# A nanobody against a 3-hydroxyacyl-CoA dehydrogenase C-terminal domain

The binder covered a largely hydrophobic, helical surface of a bacterial 3-hydroxyacyl-CoA dehydrogenase C-terminal domain-containing protein, along with an adjoining loop. Every structure and binding effect described here was predicted by computer, and none was measured.

Target sequence: MFGVADFQDIDRAAKGALRHPMGPFELMDLVGVDVAYLVRMAEYEQTGDEASKPHPVLAAKYATGDYGRKTGKGWYDYSE

Starting nanobody: EVQLVESGGGLVQAGGSLRLSCVASGIPVETHFLAWYRQPPGNERDWVATIALGRIDYADSVKGRFTVSRDNAKNTLYLQMNSLEPEDTATYYCWDLLRDIWGQGTLVTVSS

Residues are numbered sequentially along each chain, without an antibody numbering scheme. The nanobody framework met target L18, R19, H20 and P21, while the CDRs covered the stretch from target P24 to E43. Each variant was compared with the parent sequence, the best design up to that point. All substitutions were in the binder.

## Around target H20 and P24

The first variant was E30N+L97F. In CDR1, E30 only grazed target V39, while L97 in CDR3 rested against target H20 and P24. The pair came out far behind in the prediction. No reliable binding geometry emerged, and this variant alone could not show which substitution was responsible.

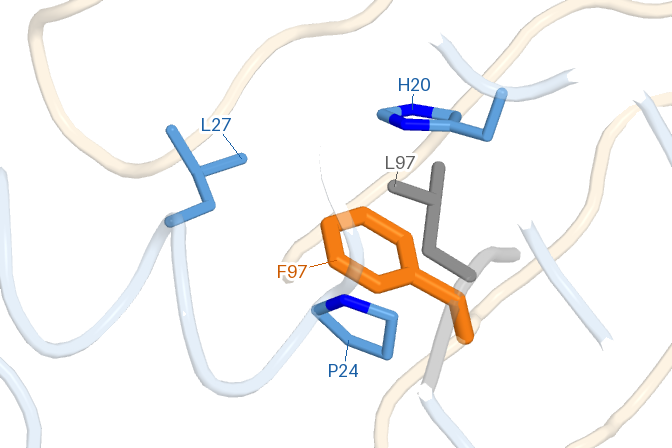
L97F beside target H20, P24 and L27, with the old side chain gray, the new one orange and target residues blue. Only one of the repeated predictions is pictured each time, with dashes for its possible hydrogen bonds; a bond that most other predictions lack is treated as absent in the text.

T50D changed a CDR2 threonine that both touched and hydrogen-bonded to target H20. The result was a large predicted loss, again without a dependable model of the complex. Aspartate can accept hydrogen bonds, but it lacks threonine's hydroxyl donor and methyl group, and its charge may have been costly to bury.

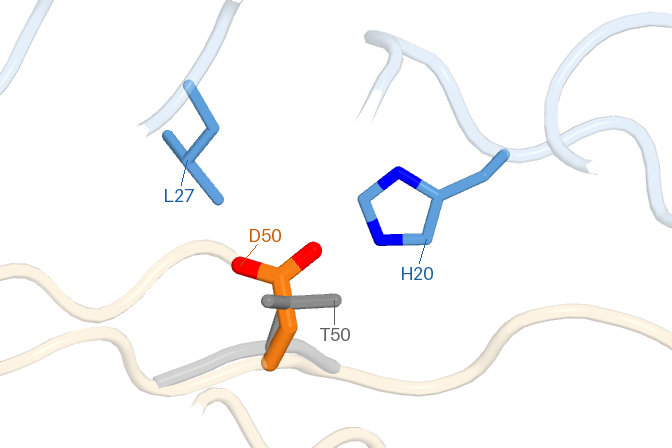
T50D near target H20 and L27, with the variant laid onto the earlier design's pose.

L97Y put tyrosine in place of the leucine lying against target H20 and P24. It ranked far lower, and the binder could not be placed with confidence. A rigid ring may have been too bulky for the space that the branched leucine occupied.

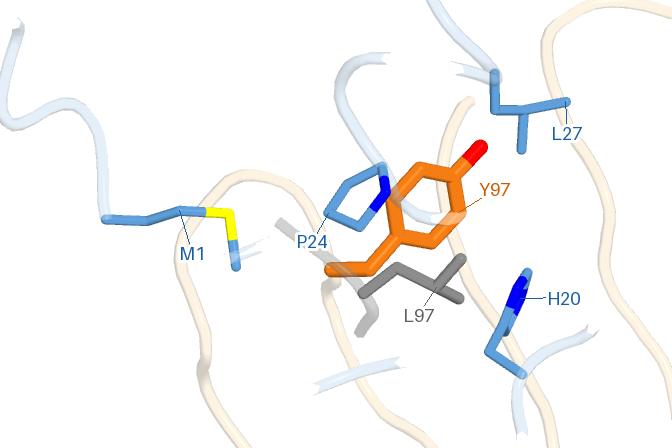
L97Y with target M1, H20, P24 and L27.

L97F, on its own, replaced the same leucine next to target H20 and P24. It was predicted to impair binding severely and gave no trustworthy pose. This substitution was therefore enough to account for the first variant's result. Since phenylalanine lacks tyrosine's hydroxyl, the likely shared problem was the ring's size or shape.

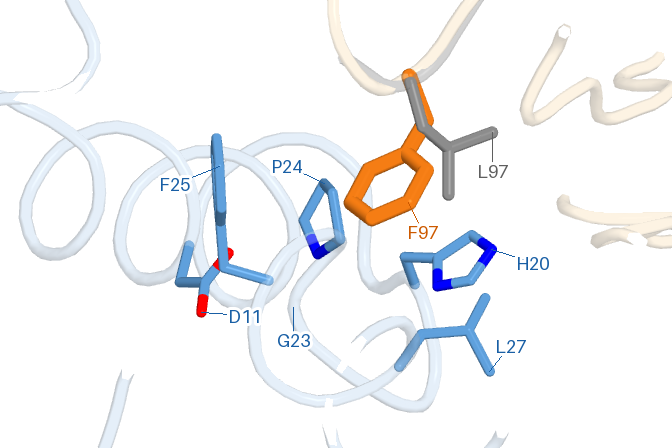
L97F near target H20, P24 and L27, with the variant laid onto the earlier design's pose.

## The hydrophobic helical face and its edges

D57F+L98F altered CDR2 and CDR3 together. D57 had no consistent contact with the target, whereas L98 lay against target P24, F25 and M28. The variant came out ahead in the prediction and became the parent sequence. F57 now reached target L27 and L30, and F98 kept the leucine's three partners. Binder R55 lost touch with target L30, and binder L97 with target H20. Both rings plausibly covered more nonpolar surface, although their separate contributions were unresolved.

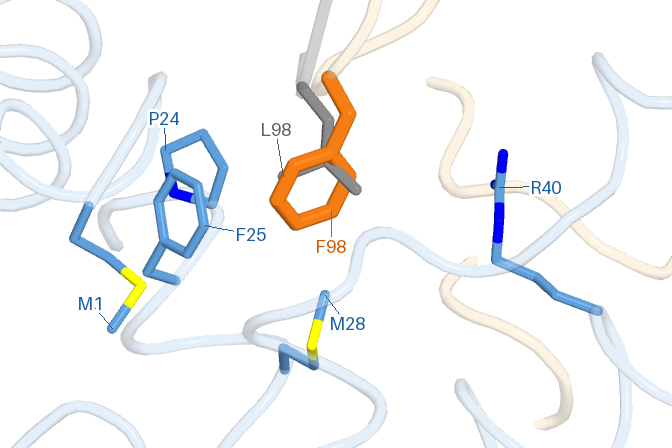
L98F among target M1, P24, F25, M28 and R40.

A52V enlarged a CDR2 alanine that touched target L27. This was expected to reduce affinity sharply. Valine retained L27 and added target V31, while binder T31 gained a hydrogen bond to target E43 and binder L53 reached target V39. These additions did not explain the loss. One possibility was that the branched side chain crowded a close-fitting spot.

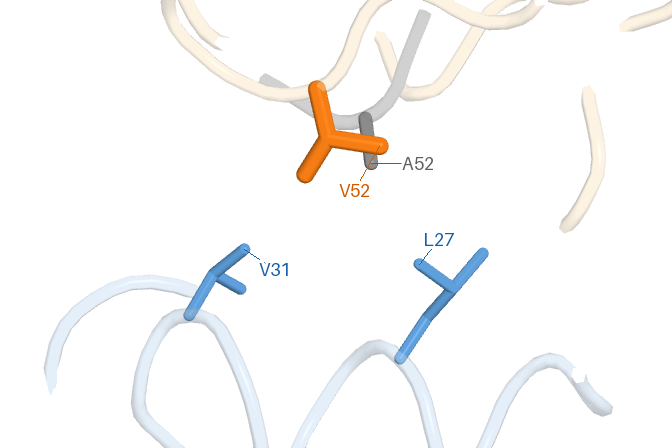
A52V next to target L27 and V31.

H32F replaced a CDR1 histidine with no lasting target contact. The predicted ranking was essentially unchanged, and the parent sequence was kept. Phenylalanine found no steady partner either, though binder I27 came to touch target E43. Extra hydrophobicity apparently offered little at a position that did not engage the target.

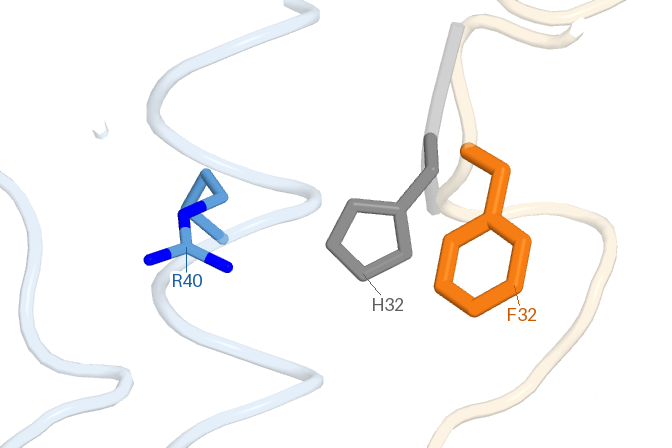
H32F with target R40.

F33M+F57E removed two rings: F33 in CDR1 sat against target L27, M28 and V31, and F57 against target L27 and L30. A large predicted loss followed. M33 kept the same partners, but E57 touched only target V31, and the binder settled differently. Its W47 gained target M22 and L27, while its Y37 lost a hydrogen bond to the backbone of target L18. A flexible methionine, a carboxylate on a nonpolar patch, or both could have unsettled the fit.

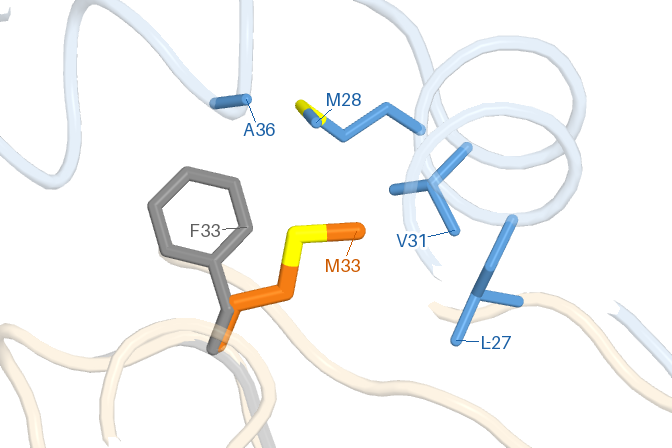
F33M with target L27, M28, V31 and A36, the old binder laid onto the new pose.

T31L+F33M changed two CDR1 residues: T31, which touched target V39, and F33, over target L27, M28 and V31. It too ranked far below the parent sequence. The binder was repositioned, with L31 against target A42, E43 and Q46, and M33 against target V31 and A36. Binder Y37 lost its hold on target L18. The recurring displacement cast suspicion on F33M without isolating it.

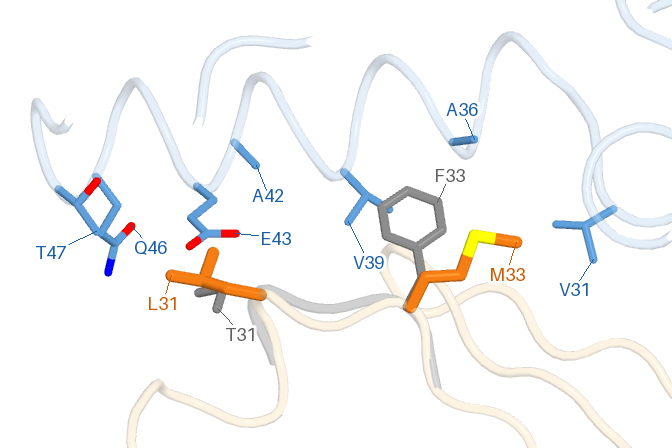
T31L+F33M near target V31, A36, A42, E43 and Q46, with the old binder laid onto the new pose.

## The charged rim and target L18

E30R reversed the charge of a CDR1 residue that had no steady target partner in the parent sequence. It was predicted to improve binding and was carried forward alongside D57F+L98F. R30 formed a salt bridge with target E43. The likely benefit came from replacing a negative charge near that glutamate with a long, positive side chain able to reach it.

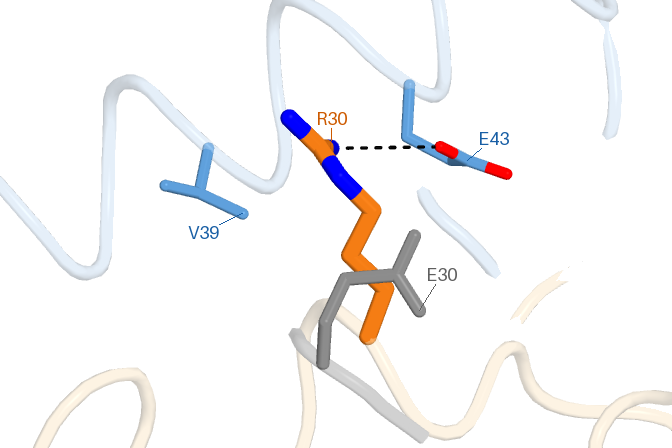
E30R beside target V39 and E43.

W95F shrank the CDR3 ring resting on target L18. The variant fell behind in the prediction. F95 still touched L18, while contact with target H20 passed from binder Y37 to binder L97. The smaller ring probably covered the leucine less fully and supported its neighbors differently.

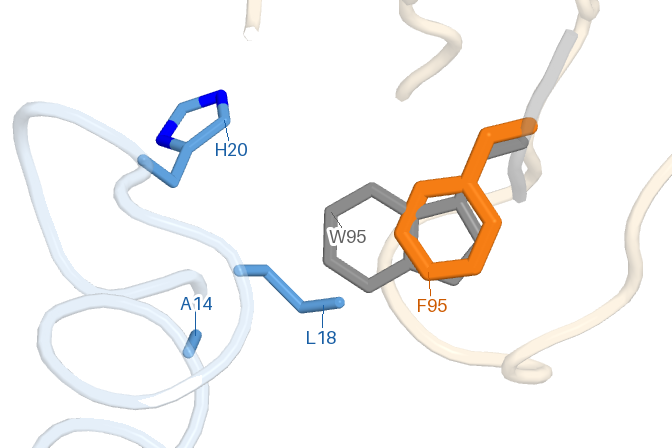
W95F with target A14, L18 and H20.

## CDR contacts along the helices

F33Y+F57Y added a hydroxyl to each of two rings, F33 over target L27, M28 and V31, and F57 over target L27 and L30. The outcome was a predicted loss. Y33 no longer touched target V31, and Y57 no longer touched target L30. Polar tips may have suited this greasy surface poorly, though neither substitution was tested alone.

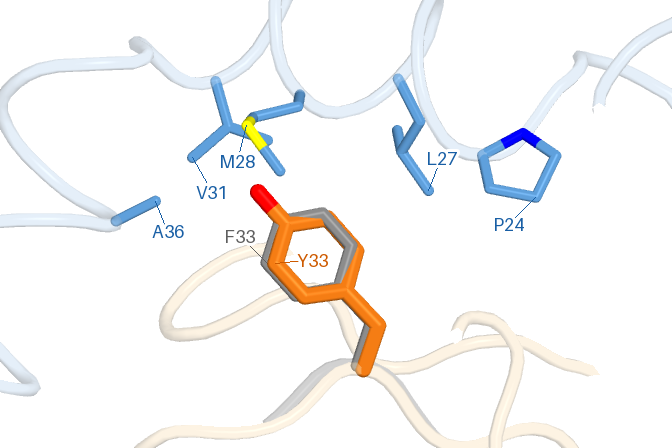
F33Y among target P24, L27, M28, V31 and A36.

G26Y+T31V changed G26, which just brushed target A51, and T31, which touched target V39, R40 and E43 and made a backbone hydrogen bond with R40. It came out about level in the prediction and was not adopted. Neither new residue held a steady contact. Binder P28 left target E43, but binder R30 lay against that glutamate and binder H32 hydrogen-bonded to it. CDR1 seemed able to trade one set of rim contacts for another.

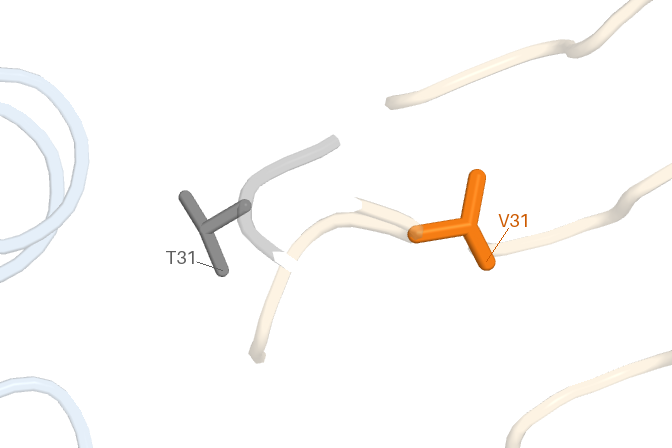
T31V, with the old binder laid onto the new pose and no target residue close enough to be drawn.

F98I replaced the CDR3 ring spanning target P24, F25 and M28. It was expected to reduce affinity. Isoleucine kept P24 and F25 but missed M28, although binder L97 regained target H20. The shorter side chain presumably could not cover the whole patch, consistent with F98 having contributed to the earlier gain.

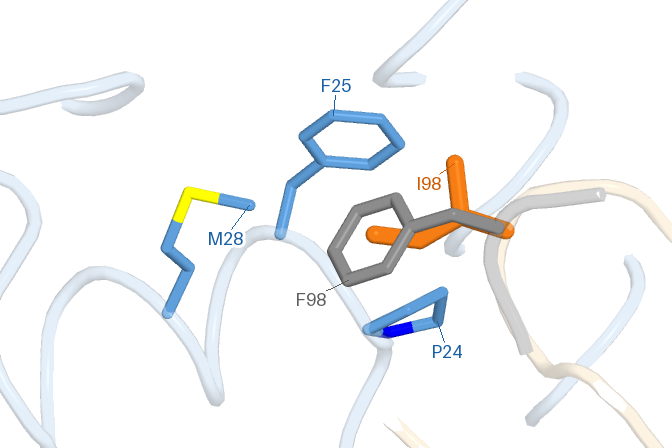
F98I against target P24, F25 and M28.

F33I+A52F took the ring from position 33, where it touched target L27, M28 and V31, and added one at position 52, where alanine touched target L27. The pair ranked much lower in the prediction. F52 took over all three of the old ring's partners, while I33 met target P24 and L27. Covering the same residues from another position was apparently not equivalent. Loss of F33, crowding at 52, or both may have been responsible.

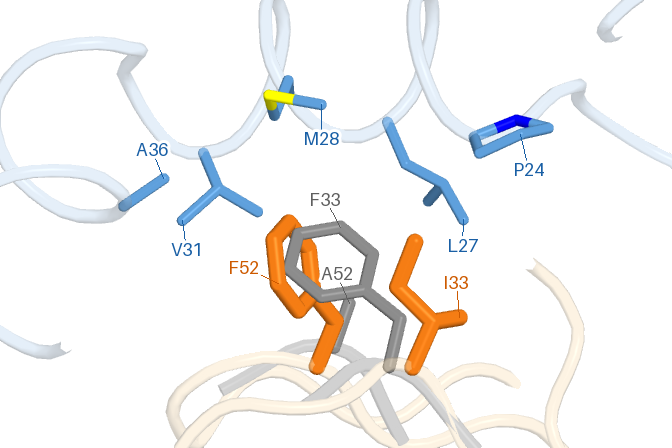
F33I+A52F with target P24, L27, M28, V31 and A36.

F33M alone changed the phenylalanine over target L27, M28 and V31. It produced a large predicted loss. M33 touched target M28, V31 and A36, and the binder moved, bringing its W47 onto target L27 and L30 and breaking the salt bridge from its R30 to target E43. All three variants containing F33M were displaced, suggesting that the rigid ring set the binder's position on this face.

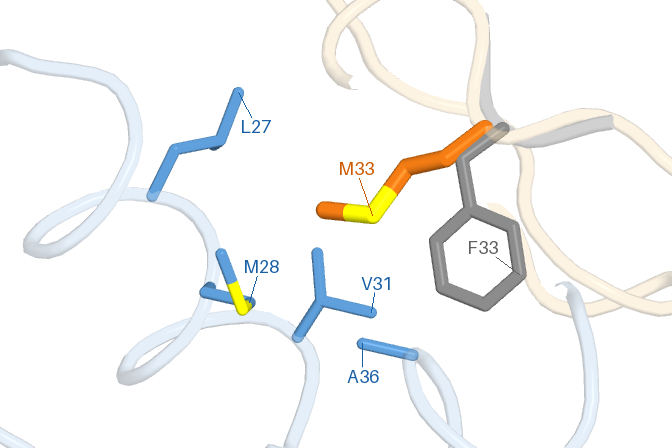
F33M near target L27, M28, V31 and A36, with the old binder laid onto the new pose.

## What the target favors

The best design carried E30R+D57F+L98F. It ranked far above the starting nanobody in predicted binding, and its interface was modelled with confidence.

Final nanobody: EVQLVESGGGLVQAGGSLRLSCVASGIPVRTHFLAWYRQPPGNERDWVATIALGRIFYADSVKGRFTVSRDNAKNTLYLQMNSLEPEDTATYYCWDLFRDIWGQGTLVTVSS

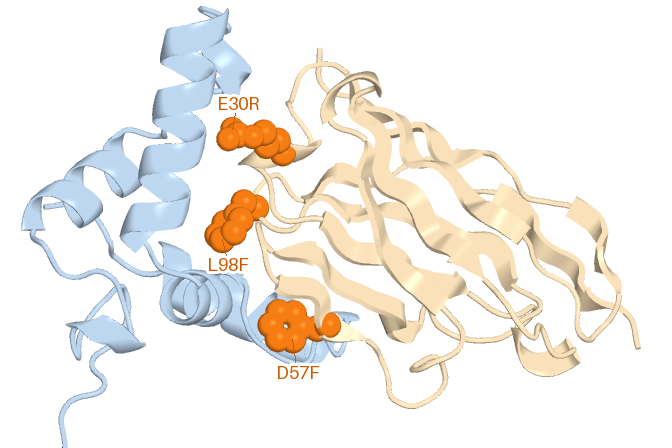
The whole final complex, with the target pale blue, the binder pale orange and side chains differing from the start as orange spheres.

The predictions favored phenylalanine at binder positions 33, 57 and 98, covering the nonpolar face formed by target P24, F25, L27, M28, L30 and V31. Support was strongest for F33, while F57 was only ever changed in combination. They also favored arginine at binder 30 opposite target E43, tryptophan at 95 over target L18, and threonine at 50 against target H20.

The framework supplied further modelled contacts: binder Y37 and W102 with target L18, binder W47 with target H20 and P21, and salt bridges from binder E44 and D46 to target R19. None of these positions was varied.

Added bulk was not favored everywhere: binder 52 did best as alanine and 97 as leucine. The predictions argued against enlarging either, placing aspartate at 50, or shrinking or removing the rings at 33, 95 and 98. Paired variants also cautioned against polar groups on the hydrophobic face, while the substitutions tried at binder 26, 31 and 32 offered no predicted advantage.